# Side-chain mutations in a helical minibinder facing the exodeoxyribonuclease 7 small subunit

## The two chains and the site

Target, exodeoxyribonuclease 7 small subunit from Bacillota (possibly one domain of it): MKKGMTFEESIARLEEIVAALDEEALSLEEGLKLYEEGVKLADACGKTLENARLKLETLSPQAQQPADGQKE

Starting binder, an 85-residue minibinder: VSSKSVRRLLNIVIRLAKIALRSKGIRARMIFGIAKRLFKPLSRLVKAPAKKQKEHPPPEDEEDIEELVESAKEAKELIEEVENN

Here is the predicted structure of the unmutated complex.
Amino acid sequence: MKKGMTFEESIARLEEIVAALDEEALSLEEGLKLYEEGVKLADACGKTLENARLKLETLSPQAQQPADGQKE
Amino acid sequence: VSSKSVRRLLNIVIRLAKIALRSKGIRARMIFGIAKRLFKPLSRLVKAPAKKQKEHPPPEDEEDIEELVESAKEAKELIEEVENN
Repeated sequence: MKKGMTFEESIARLEEIVAALDEEALSLEEGLKLYEEGVKLADACGKTLENARLKLETLSPQAQQPADGQKE
Repeated sequence: VSSKSVRRLLNIVIRLAKIALRSKGIRARMIFGIAKRLFKPLSRLVKAPAKKQKEHPPPEDEEDIEELVESAKEAKELIEEVENN
């Protein structure tokens, strides 16, 4: 039932995953499940951060749109 | 993307790096992998606001930005420690 977690929801889940990974009694299987979920969330959050950074840097864009219909 | 969210993510990176330093073997590498995936875009984003504050650093926001920069610095130091171990 995940229908696209928001950025804030992903952060909250990552905080939960960190707390679970901090447990001393964590089995290997449980750790692998948390790792896989953590990687997916980290990747999603990273993309959001990267898009935000790119928008800040491209507020003054320079000719970076070679319209696709004019490559002769 | 708010400064509060960036601060939470930096705290996550710091905590993951600390766990990785206390872990061994494949567990440490997996945890560190999560930390690196978050830290790279975070560090770039924190640097961008710091550059912009030259023109108009409001006093209240200045404290928040300084905390973010300090947290990113701590995270970077921990990440480097993990890589050296």

The small subunit is one part of exonuclease VII, an enzyme that degrades single-stranded DNA. Everything reported here, structures and binding outcomes alike, was computed from predicted models; nothing was measured.

The site on the target was mostly helical. Its oily residues included Phe7, Ile11, Leu14, Val18 and Leu21 on the earlier stretch, and Tyr35, Val39, Ala42, Leu49 and Leu56 on the later one. Acidic residues, among them Glu8, Glu15, Asp22 and Asp43, lay beside this oily surface, and Arg53 added a positive charge near the far end.

The starting binder covered the site with two helices. On its first helix, Leu9, Ile12, Leu16 and Ile19 packed against the target's earlier stretch, while Arg8 formed salt bridges with target Glu8 and Glu15. On its second helix, Met30, Ile34, Leu38, Pro41, Leu42 and Leu45 followed the later stretch, and Arg37 paired with target Asp43. This binder was the first current lead.

## The second helix of the binder

The first mutant carried A48E. Binder Ala48 sat in the second helix and had no steady contact with the target, so the mutation replaced a small, neutral side chain with a longer, acidic one. Should the binder carry A48E, its affinity for the target was predicted to hold steady. Glu48 found no steady target contact either, which fits the flat result. The current lead was unchanged.

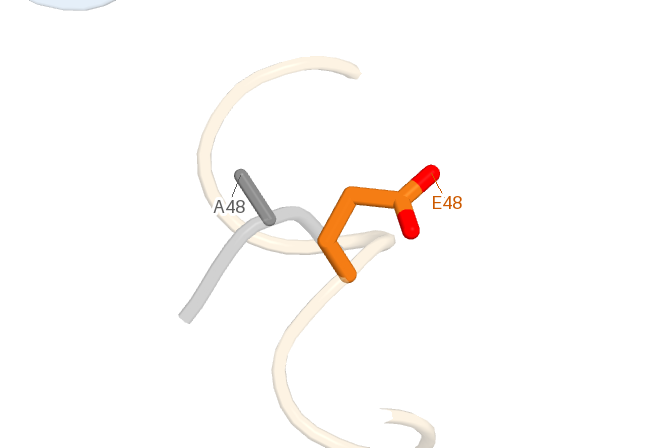
A48E, with the old side chain in gray, the new one in orange and the target's residues in blue; no target residue was close enough to be drawn. In every panel, a dashed line is a polar contact in that particular model; only those that persist from model to model count as bonds in the text.

The next mutant combined S3F, R37L and K52I. Binder Ser3 and Lys52 had no steady target contacts, whereas Arg37 packed on target Val39 and formed a salt bridge with Asp43. Relative to the current lead, the combination was predicted to be neutral for binding the target. Phe3 still reached nothing, Leu37 packed on Val39 and Ala42, and Ile52 packed on Leu56 and Ser60. The new oily contacts may have offset the lost salt bridge, though the mutations were not separated. The lead stayed as it was.

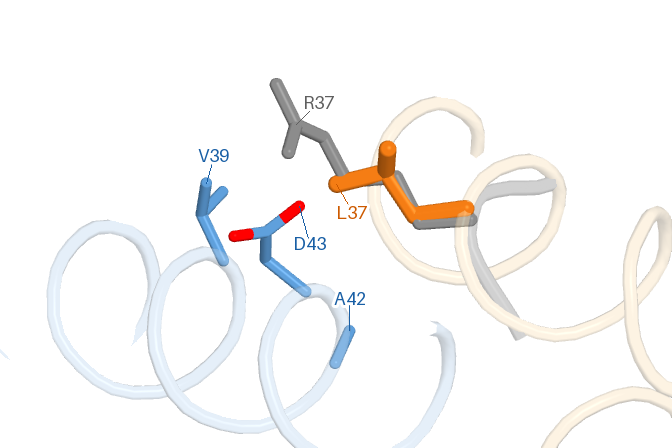
R37L beside target Val39, Ala42 and Asp43.

Three further mutations to the same lead came together: R27E, R37A and P41L. Binder Arg27 hydrogen-bonded through its side chain to the backbone of target Leu21, Arg37 held the contacts already described, and Pro41 packed on Gly46 and Leu49. Mutant: R27E, R37A, P41L; predicted classification: strongly affinity-reducing. The model gave no dependable placement for this binder, so its new contacts could not be read. Replacing two positive side chains beside an acidic surface, one of them with a negative one, may have contributed, but no single mutation can be blamed. The lead was retained.

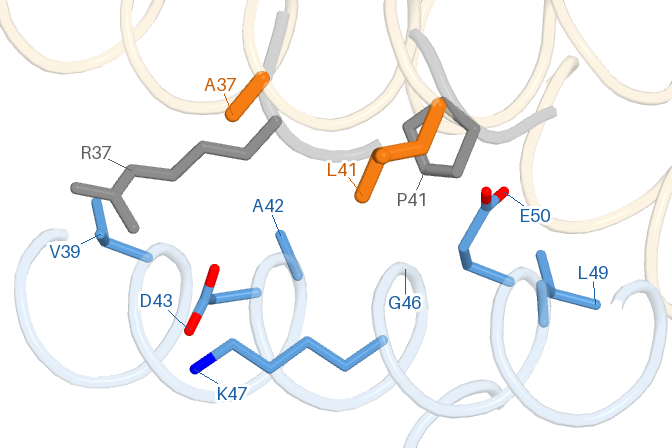
P41L and R37A, with target Val39, Ala42, Asp43, Gly46, Lys47, Leu49 and Glu50.

## The first helix and its partners across the interface

The following mutant carried S2Y, L16K and L45F. Binder Ser2, in the leading loop, had no steady target contact; Leu16, in the first helix, packed on target Val18; Leu45, in the second, packed on Arg53. Now, when it came to this combination, binding to the target was predicted to get much worse. Again the predicted complex was too uncertain for contacts to be assigned. A charged lysine in place of leucine beside Val18 is a plausible contributor, although the other two mutations were not ruled out. The lead did not change.

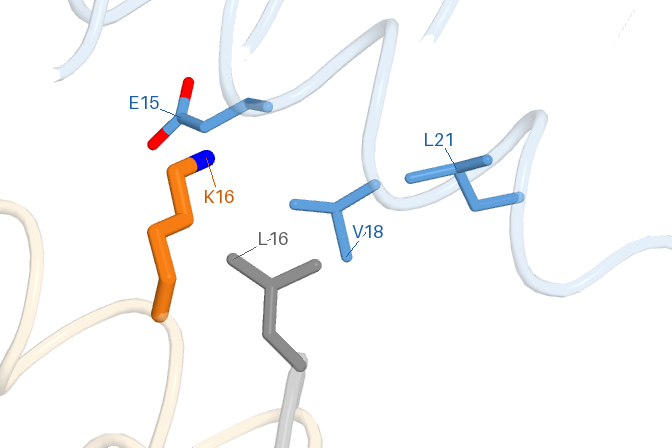
L16K laid onto the earlier design's pose, with target Glu15, Val18 and Leu21.

L9F, L42Y and K52E were then introduced together. Binder Leu9 packed on target Phe7, Ile11 and Leu49; Leu42 also packed on Leu49; Lys52 had no steady contact. Should the binder carry these three mutations, its affinity for the target was predicted to fall. Phe9 made only weak contact with Phe7, Ile11 and Cys45, while Tyr42 and Glu52 made no steady contact. Elsewhere, binder Ile12 gained packing on Ile11 but lost Val18, and Pro41 lost Leu49. The larger aromatic side chains may have fitted poorly where two leucines had met Leu49. The earlier lead was kept.

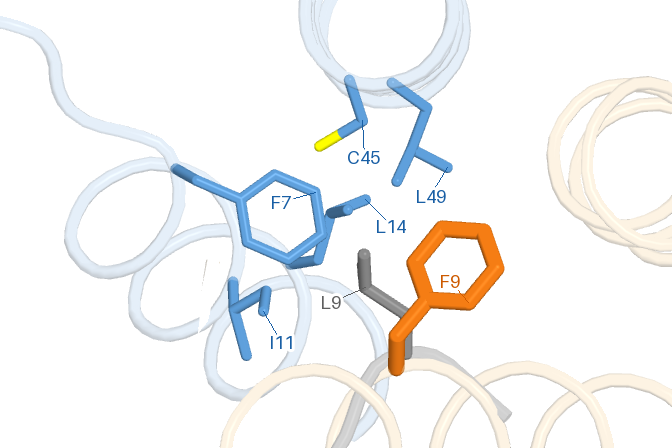
L9F, with target Phe7, Ile11, Leu14, Cys45 and Leu49.

## The opening turns of the second helix

The next mutant carried R37Q alone. In the lead, binder Arg37 packed on target Val39 and formed a salt bridge with Asp43. R37Q was predicted, relative to the current lead, to be neutral for binding the target. Gln37 packed on Ala42 and Asp43 and hydrogen-bonded to Asp43. A polar contact may therefore have substituted adequately for the charged one. The lead still carried Arg37.

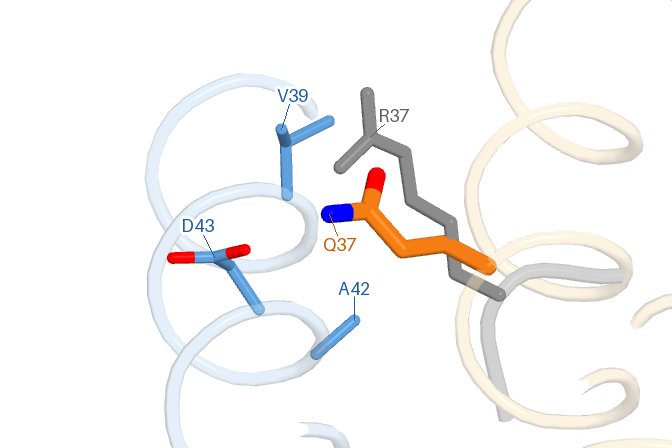
R37Q beside target Val39, Ala42 and Asp43.

M30A was also a single mutation. Binder Met30, early in the second helix, packed on target Leu32 and Tyr35. Mutant: M30A; predicted classification: affinity-neutral. Ala30 kept its packing on Tyr35 and lost Leu32. The shorter side chain evidently gave up some oily contact, but the prediction suggests that little depended on it. Met30 remained in the lead.

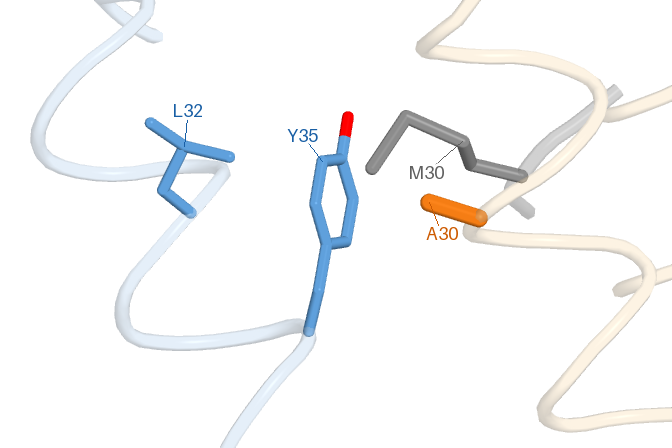
M30A beside target Leu32 and Tyr35.

In the R27H mutant, the side chain being replaced was the arginine that hydrogen-bonded to the backbone of target Leu21. Now, when it came to R27H, binding to the target was predicted to stay where it was. His27 had only a faint contact with Leu28, while binder Arg22 gained a side-chain hydrogen bond to the backbone of Asp22. That new bond may have compensated for the lost one. The lead kept Arg27.

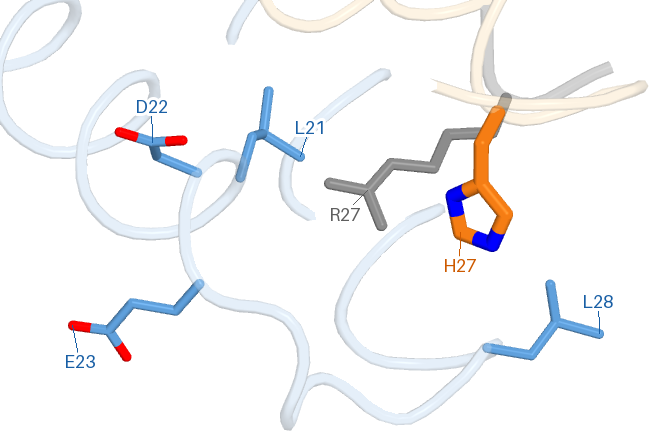
R27H, with target Leu21, Asp22, Glu23 and Leu28.

R27H next appeared with L16N and M30V. In the lead, Leu16 packed on target Val18, Arg27 bonded to the backbone of Leu21, and Met30 packed on Leu32 and Tyr35. Should the binder carry all three mutations, its affinity for the target was predicted to fall sharply. The binder shifted in its predicted placement. Asn16 still packed on Val18, His27 grazed Leu21, Val30 kept Tyr35, and binder Ile12 lost Val18. Because R27H alone had been neutral, suspicion falls on the other two mutations or on the combination; polar asparagine facing oily Val18 is one possible cause. The lead was unaltered.

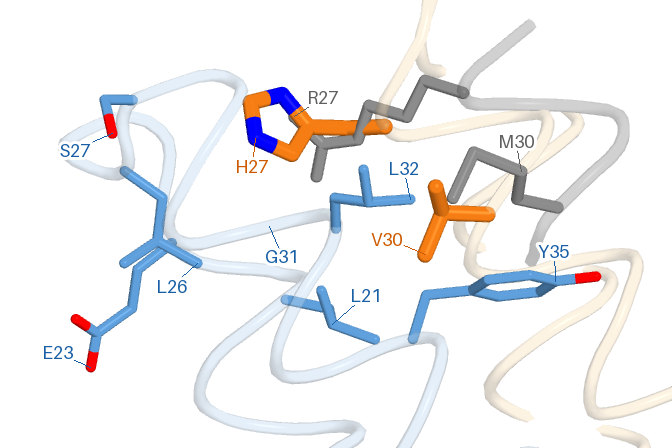
R27H and M30V, with target Leu21, Glu23, Leu26, Ser27, Gly31, Leu32 and Tyr35.

## The oily face and charged rim of the first helix

L16F was then examined by itself, at the position where binder Leu16 packed on target Val18. L16F was predicted, relative to the current lead, to be neutral for binding the target. Phe16 packed on Ile17 as well as Val18, while binder Ile12 lost its contact with Val18. The aromatic side chain kept the position oily, which may explain why it was tolerated. Leu16 stayed in the lead.

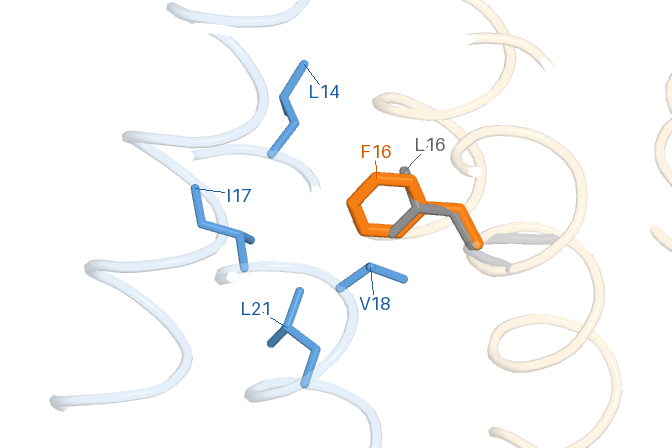
L16F, with target Leu14, Ile17, Val18 and Leu21.

Another mutant combined S2N, R15Y and I31M. Binder Ser2 had no steady contact, Arg15 packed on target Val18, and Ile31 packed on Leu21. Mutant: S2N, R15Y, I31M; predicted classification: affinity-neutral. Asn2 came only marginally close to Glu8. Tyr15 kept Val18 and added a hydrogen bond to Asp22, and Met31 packed on Leu21 and Asp22. Binder Ile12 lost Val18, which may have balanced the gains. None of the three mutations was carried forward.

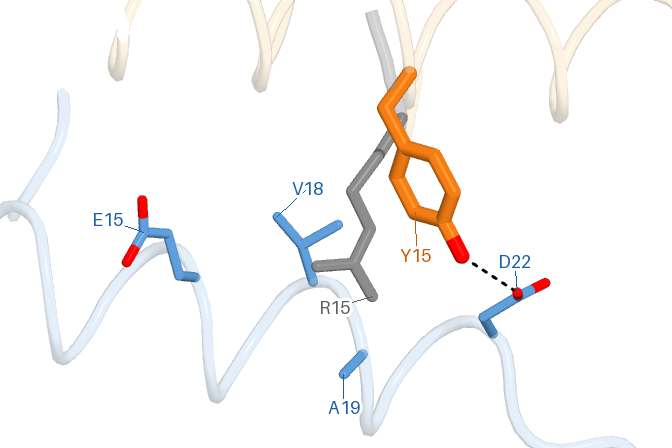
R15Y, with target Glu15, Val18, Ala19 and Asp22.

R8I, L9Y and L42M came next as a set. Binder Arg8 formed salt bridges with target Glu8 and Glu15 and packed on Ile11; Leu9 packed on Phe7, Ile11 and Leu49; Leu42 packed on Leu49. Now, when it came to this set, binding to the target was predicted to get worse. Ile8 retained only Ile11. Tyr9 kept all of Leu9's contacts and added Cys45, and Met42 kept Leu49. Binder Ile12 gained Ile11, while Leu45 lost Arg53. The missing positive charge at position 8, beside two glutamates, is a likely contributor, but it was not isolated. The lead was kept.

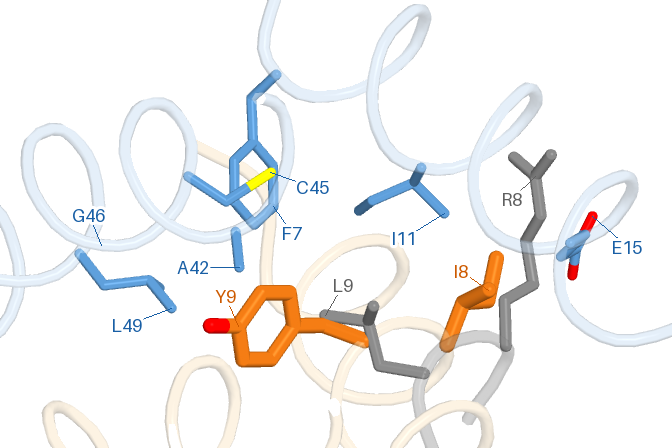
L9Y and R8I, with target Phe7, Ile11, Glu15, Ala42, Cys45, Gly46 and Leu49.

The I19L mutant altered the end of the first helix, where binder Ile19 packed on target Leu21 and Asp22. Should the binder carry I19L, its affinity for the target was predicted to hold steady. Leu19 packed on the same two residues, as might be expected from an oily side chain of the same size. Ile19 remained in the lead.

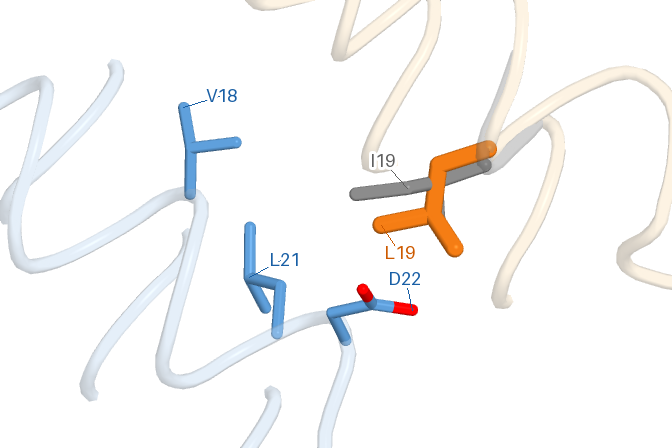
I19L beside target Val18, Leu21 and Asp22.

## Both sides of the turn between the helices

S2P, I19V and R27M were combined in the next mutant. Binder Ser2 had no steady contact, Ile19 packed on target Leu21 and Asp22, and Arg27 bonded to the backbone of Leu21. The combination was predicted, relative to the current lead, to be neutral for binding the target. Pro2 made no steady contact, and Val19 kept only Asp22. Met27 packed on Leu26, Leu28 and Gly31, an oily gain that may have made up for the missing hydrogen bond. The lead was unchanged.

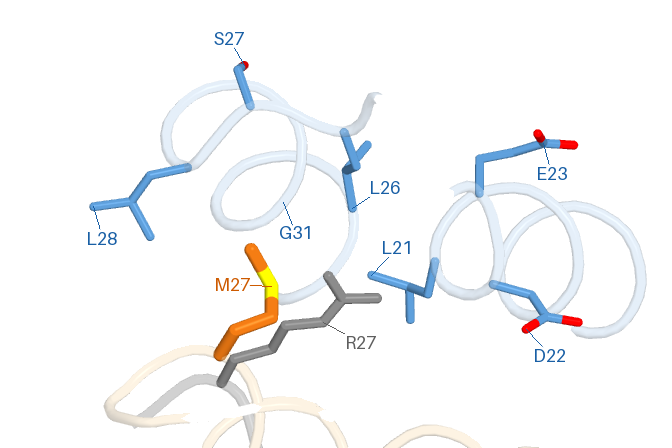
R27M, with target Leu21, Asp22, Glu23, Leu26, Ser27, Leu28 and Gly31.

Another mutant joined I12K, R27H and R44E. Binder Ile12 packed on target Leu14, Glu15 and Val18. Arg27 bonded to the backbone of Leu21, and Arg44 packed on Arg53 despite their like charges. Mutant: I12K, R27H, R44E; predicted classification: strongly affinity-reducing. Lys12 formed a salt bridge with Glu15 and packed on Ile11 and Glu15, but lost Leu14 and Val18. His27 kept the backbone bond, and Glu44 packed on Arg53. Binder Met30 gained Leu21, whereas Arg8 lost Ile11 and its bridge to Glu15, and Arg15 lost Val18. Placing a charge where an oily side chain had packed probably contributed, though I12K and R44E were not separated. The lead stood.

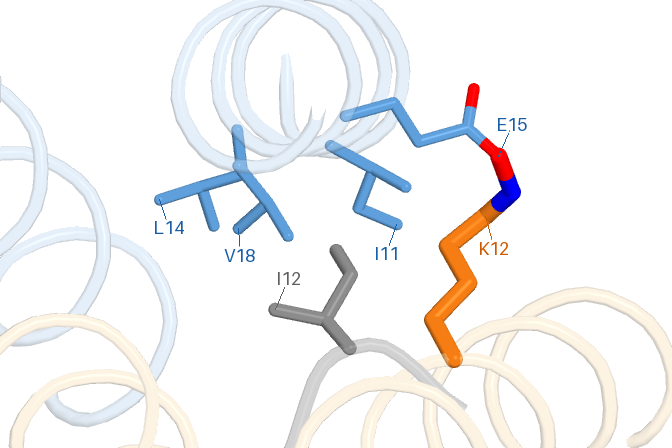
I12K, with target Ile11, Leu14, Glu15 and Val18.

M30F returned to the methionine that packed on target Leu32 and Tyr35. Now, when it came to M30F, binding to the target was predicted to stay where it was. Phe30 packed on the same pair, so the aromatic replacement appears to have preserved the contact without adding to it. Met30 was retained.

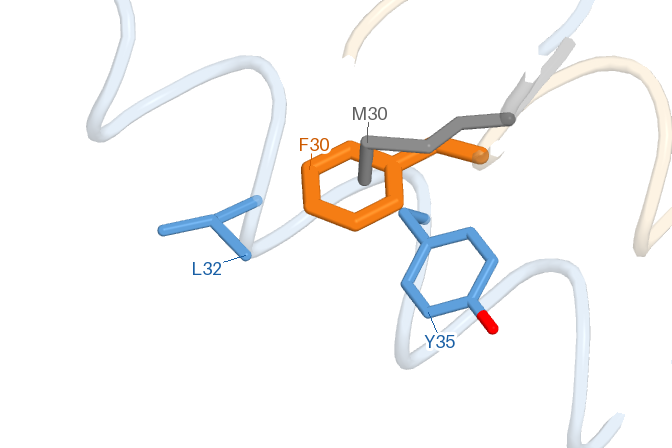
M30F beside target Leu32 and Tyr35.

## The far end of the second helix

The P49I mutation lay beyond the main run of contacts on the second helix, where binder Pro49 had no steady target contact. Should the binder carry P49I, its affinity for the target was predicted to rise. Ile49 packed on target Leu56, binder Lys52 also gained Leu56, and Pro41 gained Glu50. The new oily contact with Leu56 is a reasonable explanation. P49I was carried forward, and this mutant became the current lead.

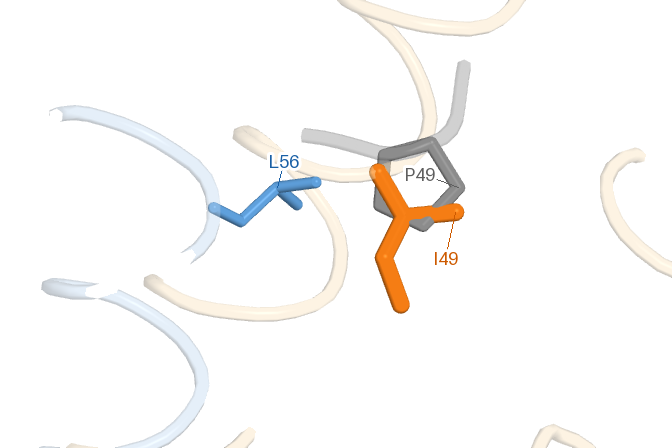
P49I beside target Leu56.

On that new lead, I31V, G33D and A48E were introduced together. Binder Ile31 now made only slight contact with target Leu21 and Tyr35, Gly33 had no steady contact, and Ala48 packed on Glu57. The combination was predicted, relative to the current lead, to be beneficial for binding the target. Val31 packed on Leu21; Asp33 hydrogen-bonded to and packed on Tyr35; Glu48 packed on Arg53, Leu56 and Glu57. Binder Arg27 gained a side-chain hydrogen bond to the backbone of Glu23, while Ser5 lost its bond to Glu8 and Pro41 lost Glu50. The opposite charges of Glu48 and Arg53 may have helped, but the three mutations were not separated. All three were carried forward with P49I.

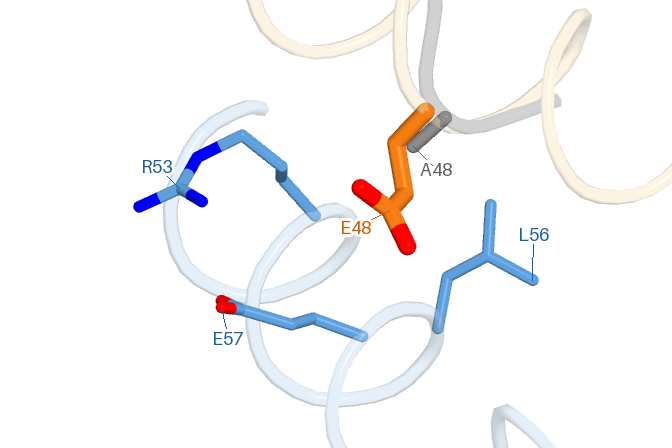
A48E, with target Arg53, Leu56 and Glu57.

The overall best design therefore carried I31V, G33D, A48E and P49I, and was predicted to bind far better than the starting binder.

Final binder: VSSKSVRRLLNIVIRLAKIALRSKGIRARMVFDIAKRLFKPLSRLVKEIAKKQKEHPPPEDEEDIEELVESAKEAKELIEEVENN

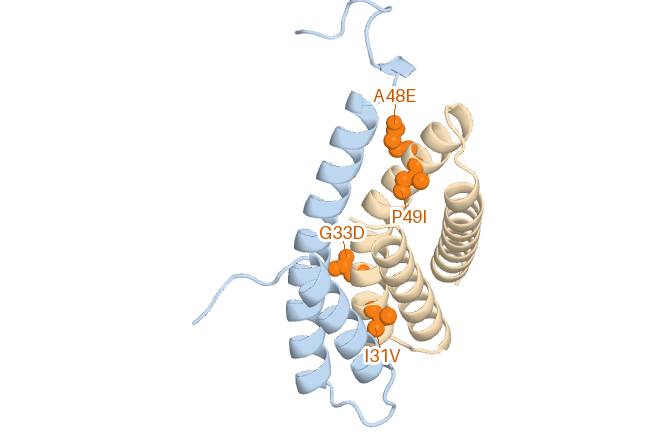
The whole final complex, with the target in pale blue, the binder in pale orange and the side chains that differ from the start as orange spheres.

## What this target wants from a binder

The predictions favor an oily stripe on the binder's first helix. Leu9, Ile12, Leu16 and Ile19 met target residues from Phe7 to Asp22. Position 16 accepted phenylalanine, but lysine and asparagine there appeared only in much weaker combinations. Position 19 accepted leucine alone, and valine within a neutral set. Leucine is the safer choice at position 9, since both sets with an aromatic there were predicted to be worse, though neither isolated it.

Beside that stripe, a positive side chain at position 8 suits target Glu15, and its loss coincided with a weaker prediction. Arginine at 37 can pair with Asp43, yet glutamine was equally acceptable. Position 27 tolerated histidine, and methionine in a neutral set; glutamate appeared only in a much weaker one.

On the second helix, position 30 was permissive, accepting alanine or phenylalanine. The clearest single gain came from an oily isoleucine at 49, which reached target Leu56. Aspartate at 33, near Tyr35, and glutamate at 48, near Arg53, belonged to a favorable set, but their separate value is unknown; A48E alone was neutral in the starting binder, where it made no steady contact.

The main things to avoid, on these predictions, are charged or strongly polar side chains within the first helix's oily stripe. New contacts are also no guarantee of a gain, because several mutants acquired them without any predicted improvement.